Client: What is the starting design, and how does it sit on its target?

The target is a GST N-terminal domain-containing protein from a Candidatus Bathyarchaeota archaeon: MNDYVFKRSVRSIIRLTVRVLHRRLLVQMDSTKMRPRVYTLPDCPHCEALKGWLKVRGVEFEERAFDTDVQLEFIMRNMFGNPPILEVGSRVIPSEELFVDEALDEEKLREVLESEEE

The binder is a nanobody: QVQLQESGGGLVQAGGSLRLSCAASGSISSFYMHGWYRQAPGKQRELLASIFKGGPTAYADSVKDRFTISRDNAKNTVYLQINSLKPEDTAVYYCNSALYRSSSRTEQYWGQGTQVTVSS

The two are predicted to dock like this:
Amino acid sequence: MNDYVFKRSVRSIIRLTVRVLHRRLLVQMDSTKMRPRVYTLPDCPHCEALKGWLKVRGVEFEERAFDTDVQLEFIMRNMFGNPPILEVGSRVIPSEELFVDEALDEEKLREVLESEEE
Amino acid sequence: QVQLQESGGGLVQAGGSLRLSCAASGSISSFYMHGWYRQAPGKQRELLASIFKGGPTAYADSVKDRFTISRDNAKNTVYLQINSLKPEDTAVYYCNSALYRSSSRTEQYWGQGTQVTVSS
Repeated sequence: MNDYVFKRSVRSIIRLTVRVLHRRLLVQMDSTKMRPRVYTLPDCPHCEALKGWLKVRGVEFEERAFDTDVQLEFIMRNMFGNPPILEVGSRVIPSEELFVDEALDEEKLREVLESEEE
Repeated sequence: QVQLQESGGGLVQAGGSLRLSCAASGSISSFYMHGWYRQAPGKQRELLASIFKGGPTAYADSVKDRFTISRDNAKNTVYLQINSLKPEDTAVYYCNSALYRSSSRTEQYWGQGTQVTVSS
């Protein structure tokens, strides 16, 4: 194996490792940069359930009305599902993936909230 | 596969009313959302009104006091009542119905559109 190619591969691995560790530290120190967004409608029991679950755990989130401008954006981007919709970084998770038999899927929620932006 | 067909458009004088219908070729009761959109020449498509499976509705600010969306699951039809029409409401009106399958798989169905022309 060429020594130059080997040394570049090791440097690339070190840089990736440092970047991953740096991201974890930043999330712990400043979770506001990765603050979840919850899209809601009026008179929405599932929306209240999700918000309540987040509040009990001290997770800060931005609530946004799922108004017609937001709905149009989601339709045009082929990003669908019923509110509540949870957005964390680039991930968009609708009610259909957050609830099982009318109850919050807590394992899914922990996975989504602990995942870094990919 | 569901096909959507809009009807009820036409020429109307300002201040008039129309009732648009979106007839589906199959059951609409399982769709999570139905919406009415419009697009005027040279403009971007806009969402005017939506109705969700559980019954909640939403309206664009520009039309919320004049337009009413409703649904009849027995007739597989979604309606848009459009009142107090203005020349600025002239556009092609489209219906859309969205179905959620699983694991982020979704299906959307669009009608062909119906022309609404409002004369001054």

Consultant: Numbering runs sequentially along each chain, with no antibody scheme. In CDR2, F52 rests against target L41, F66, Q71 and P83, while S50 hydrogen-bonds to Q71. Y32 in CDR1 lies along the target's F80–N82 loop. Y100 in CDR3 meets target G81, P94, E96 and E97, and framework residues Y37 and L47 cover helical target residue L72. All structures and binding effects here come from computation rather than measurement.

Client: What does the first trial, R105->T, do?

Consultant: Predicted binding is essentially unchanged. Neither side chain at this CDR3 position keeps up a contact with the target, so the parent sequence stays.

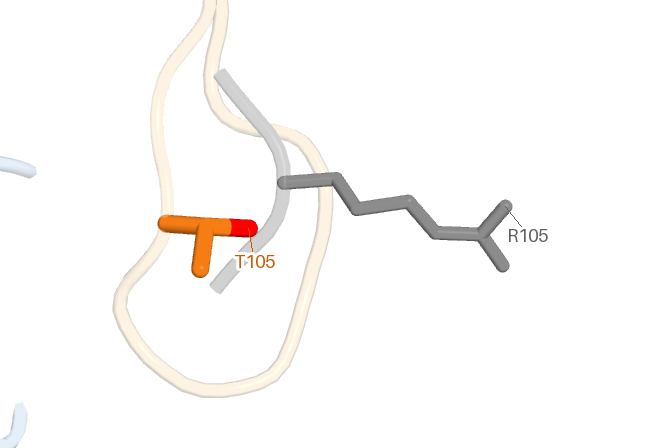
R105->T, with no target residue near enough to draw; close-ups show old side chains in gray, new ones in orange and target residues in blue. Only one of the repeated predictions is pictured each time, with dashes for its possible hydrogen bonds; the text goes by what most predictions agree on, which may be fewer bonds.

Client: And Y32->R/F52->Y?

Consultant: Predicted binding is much weaker, and the nanobody cannot be placed reliably. Y32 lay along target F80, G81 and N82, and F52 filled a largely nonpolar patch. A new charge or an added hydroxyl could be responsible, but this trial cannot separate them.

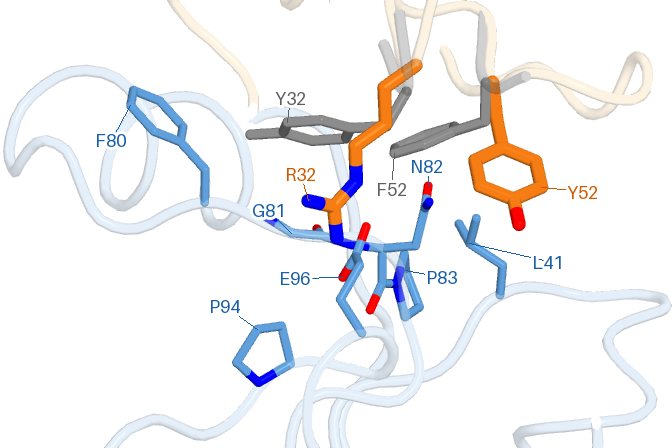
Y32->R/F52->Y, laid onto the earlier pose, near target L41, F80–P83, P94 and E96.

Client: What about F52->G alone?

Consultant: Predicted affinity is far lower, again without a dependable pose. Glycine removes the whole ring that met target L41, F66, Q71 and P83, which suggests that the ring anchors the interface.

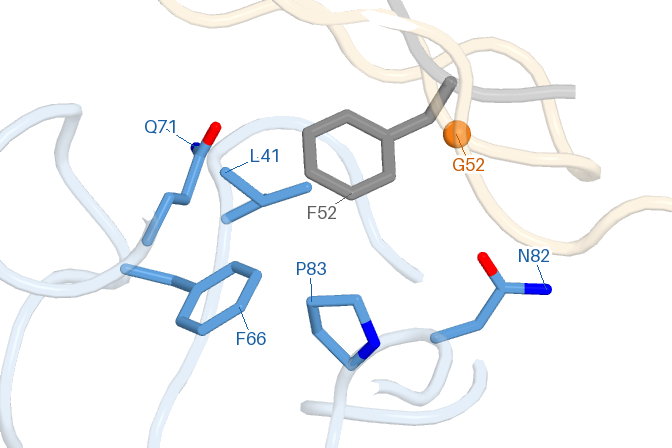
F52->G beside target L41, F66, Q71, N82 and P83.

Client: How does F52->R/T106->L fare?

Consultant: It gives much weaker predicted binding and no trustworthy placement. Arginine brings charge to the ring's nonpolar site, while leucine enlarges a CDR3 residue that touched target F80. Either could contribute.

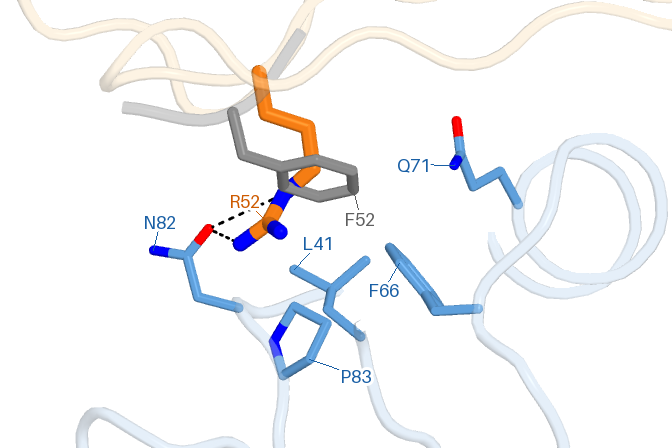
F52->R beside target L41, F66, Q71, N82 and P83.

Client: Next is Y32->S/L99->V.

Consultant: Predicted binding is stronger, and this becomes the parent sequence. S32 gives up tyrosine's contacts with the target's F80–N82 loop and hydrogen-bonds to target E96. Binder T106 gains contact with target N78 and a hydrogen bond to the F80 backbone. Position 99 in CDR3 has no lasting contact either way. The smaller serine may let the loops settle differently, though neither change is isolated.

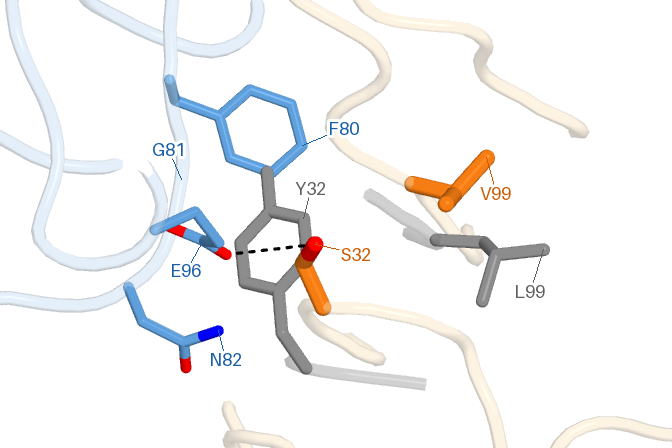
Y32->S/L99->V near target F80, G81, N82 and E96.

Client: What happens with T106->G?

Consultant: Predicted affinity is higher, so glycine is carried forward. Threonine leaned on and hydrogen-bonded to target N78 and F80, whereas glycine only grazes them. However, the backbones of binder S32 and K53 now hydrogen-bond to target N82. Extra room or flexibility in CDR3 may allow better seating elsewhere.

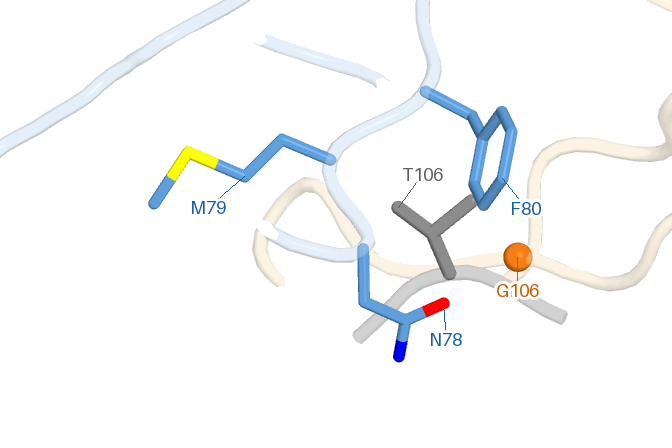
T106->G beside target N78, M79 and F80.

Client: And F52->H/G106->V?

Consultant: Predicted binding is far weaker. Histidine keeps most of phenylalanine's neighbors and hydrogen-bonds to target Q71 and N82, while valine meets target F80. Binder K53 loses its backbone bond to N82. A more polar ring or renewed bulk at 106 might outweigh the new contacts.

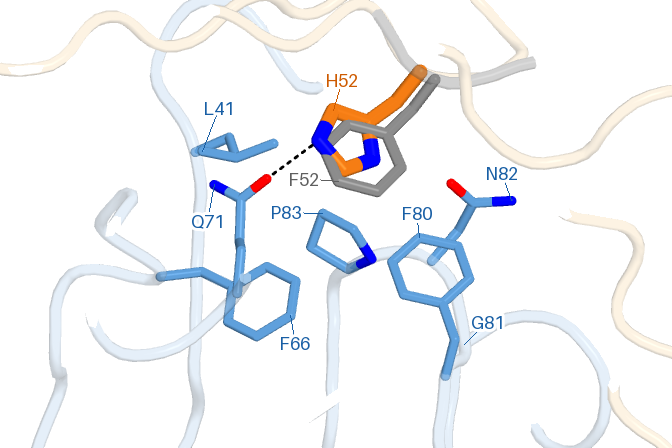
F52->H among target L41, F66, Q71 and F80–P83.

Client: What does R105->T do in the current parent sequence?

Consultant: Predicted affinity holds about level. Both residues merely brush target N78 and F80, so the charge seems to matter little. Arginine stays.

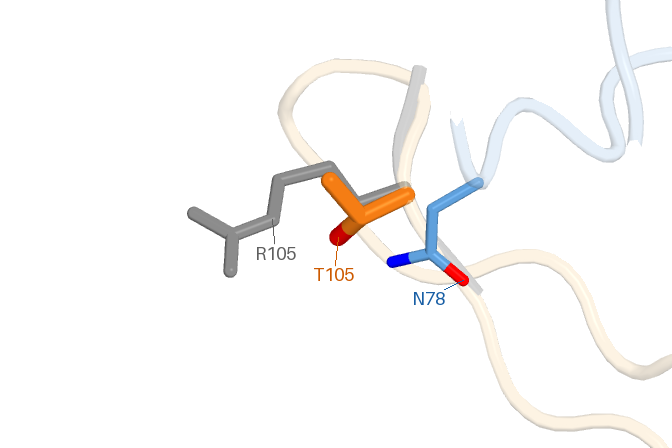
R105->T near target N78.

Client: How about Y59->F/S103->L?

Consultant: There is no appreciable shift in predicted binding, and neither change is kept. Position 59 in CDR2 skims target T68 with or without its hydroxyl. Position 103 in CDR3 bonds to target E97 through its backbone, which leucine can do just as well.

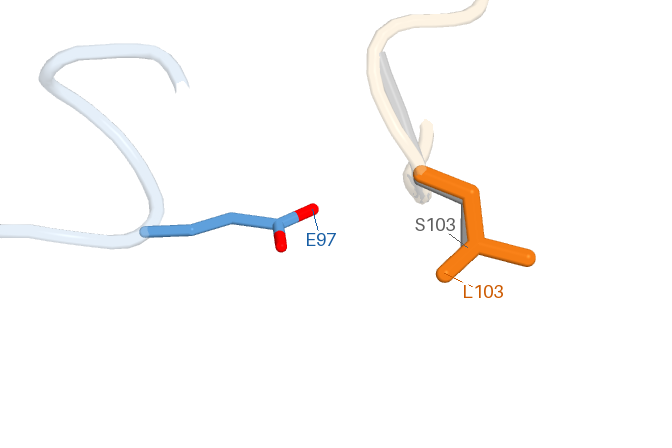
S103->L near target E97.

Client: What does S50->D do?

Consultant: Predicted binding is weaker. Serine hydrogen-bonded to target Q71, whereas aspartate only rests against it. The change probably puts a charge in a confined spot with no partner to compensate.

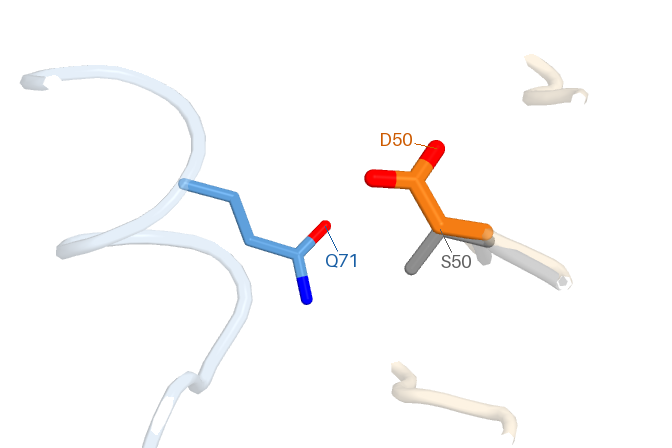
S50->D beside target Q71.

Client: And S50->L?

Consultant: Predicted affinity is much lower. Leucine touches target T68 and Q71 but cannot form serine's hydrogen bond. Binder F52 also loses contact with Q71, and K53 its bond to target N82, suggesting that bulk displaces CDR2. Both substitutions point to a small hydrogen-bonding residue here.

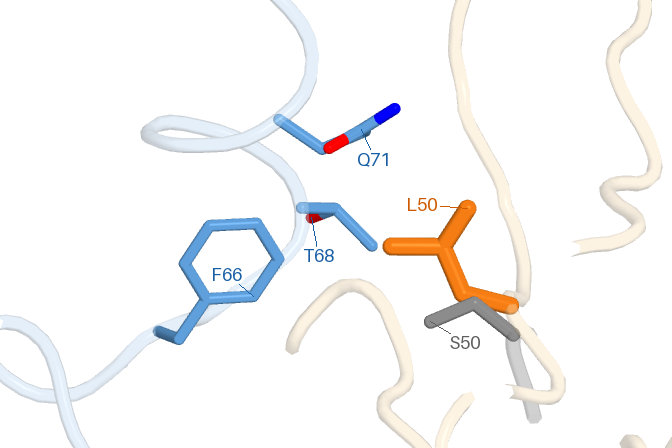
S50->L beside target F66, T68 and Q71.

Client: What comes of S32->D?

Consultant: Much weaker binding is predicted. Aspartate hydrogen-bonds to target N82, as serine's backbone did, but brings a negative charge close to target E96. Repulsion is a likely cause, and binder K53's bond to N82 disappears too.

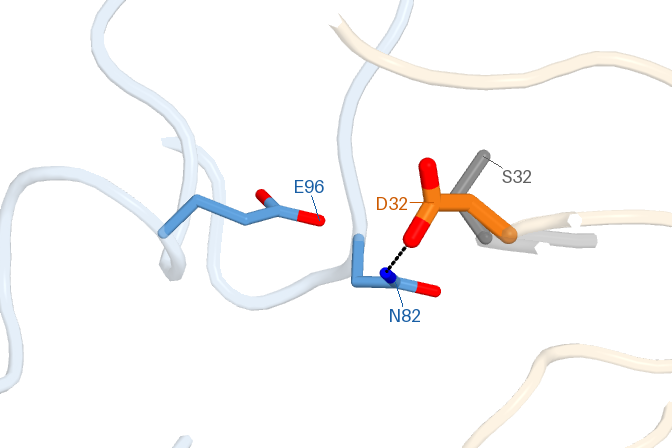
S32->D near target N82 and E96.

Client: What about Q108->E?

Consultant: Predicted affinity is about the same. Both of these similarly shaped CDR3 side chains lie against target F80, and the charge appears tolerated here. Glutamine remains.

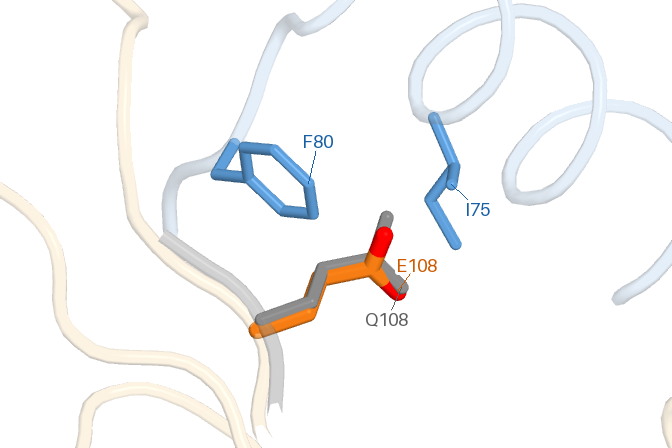
Q108->E near target I75 and F80.

Client: And E107->D?

Consultant: It makes no real difference to predicted binding and is not adopted. Glutamate in this CDR3 position scarcely reached target F80, so the shorter aspartate loses little by falling out of contact.

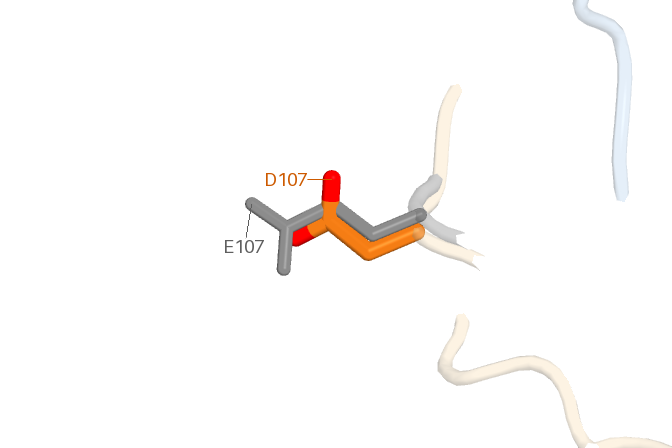
E107->D, with no target residue near enough to draw.

Client: How does R101->I turn out?

Consultant: Predicted binding is stronger, making this the new parent sequence. Neither residue holds a contact with the target, so direct contacts do not explain it. Elsewhere, binder M33 gains contact with target F80, Y100 with M79, and the G54 backbone bonds to N82, while binder S103 and S104 lose contacts. CDR3 may be rearranging.

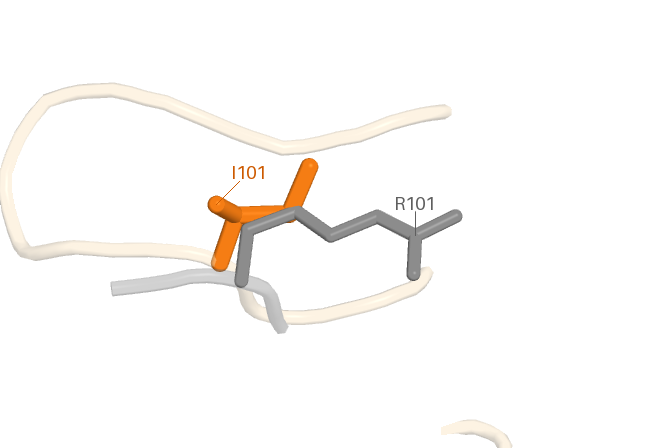
R101->I, with no target residue near enough to draw.

Client: What does P56->V do?

Consultant: Predicted affinity is lower. Proline in CDR2 nestled against target L41, C44 and P83; valine keeps L41 and C44 but loses P83. Binder S32 and M33 also let go of target F80. Proline's rigid ring may hold the loop in a fitting shape, and it stays.

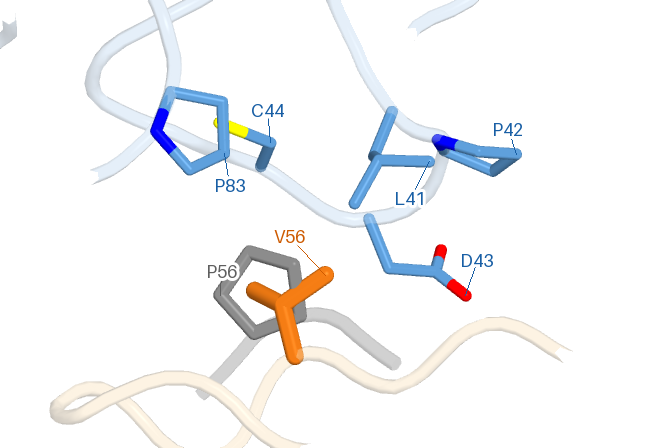
P56->V beside target L41–C44 and P83.

Client: Which design is best overall?

Consultant: The one carrying Y32->S/L99->V/R101->I/T106->G. Its predicted binding is much stronger than the starting design's, and its interface is modelled with confidence.

Its sequence is: QVQLQESGGGLVQAGGSLRLSCAASGSISSFSMHGWYRQAPGKQRELLASIFKGGPTAYADSVKDRFTISRDNAKNTVYLQINSLKPEDTAVYYCNSAVYISSSRGEQYWGQGTQVTVSS

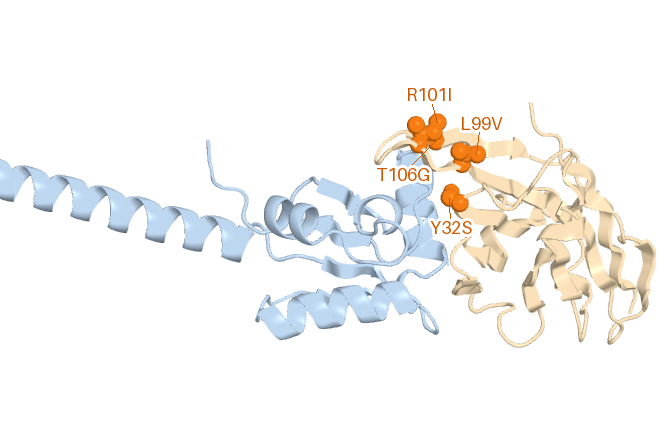
The final complex, with the target in pale blue, the binder in pale orange and side chains that differ from the start as orange spheres.

Client: So what does this target want from a binder?

Consultant: The predictions favor a CDR2 with phenylalanine at 52 against target L41, F66 and P83, proline at 56 beside it, and a small hydrogen-bonding serine at 50 for target Q71. They favor a fit that lets the backbones of binder 32, 53 and 54 reach target N82, with a small, neutral residue at 32, glycine at 106 and, apparently indirectly, isoleucine at 101. Binder Y100 spans the target's M79–G81 loop and P94, E96 and E97, while M33, A98 and Q108 surround target F80, though the trials do not show that these are essential.

The predictions disfavor removing the ring at 52, bulk or negative charge at 50, an acid at 32 near target E96, and valine at 56. Polar replacements at 52 and larger residues at 106 also look unpromising, but appear only in paired changes. Binder positions 59, 103, 105, 107 and 108 tolerate the substitutions tried, with no predicted gain.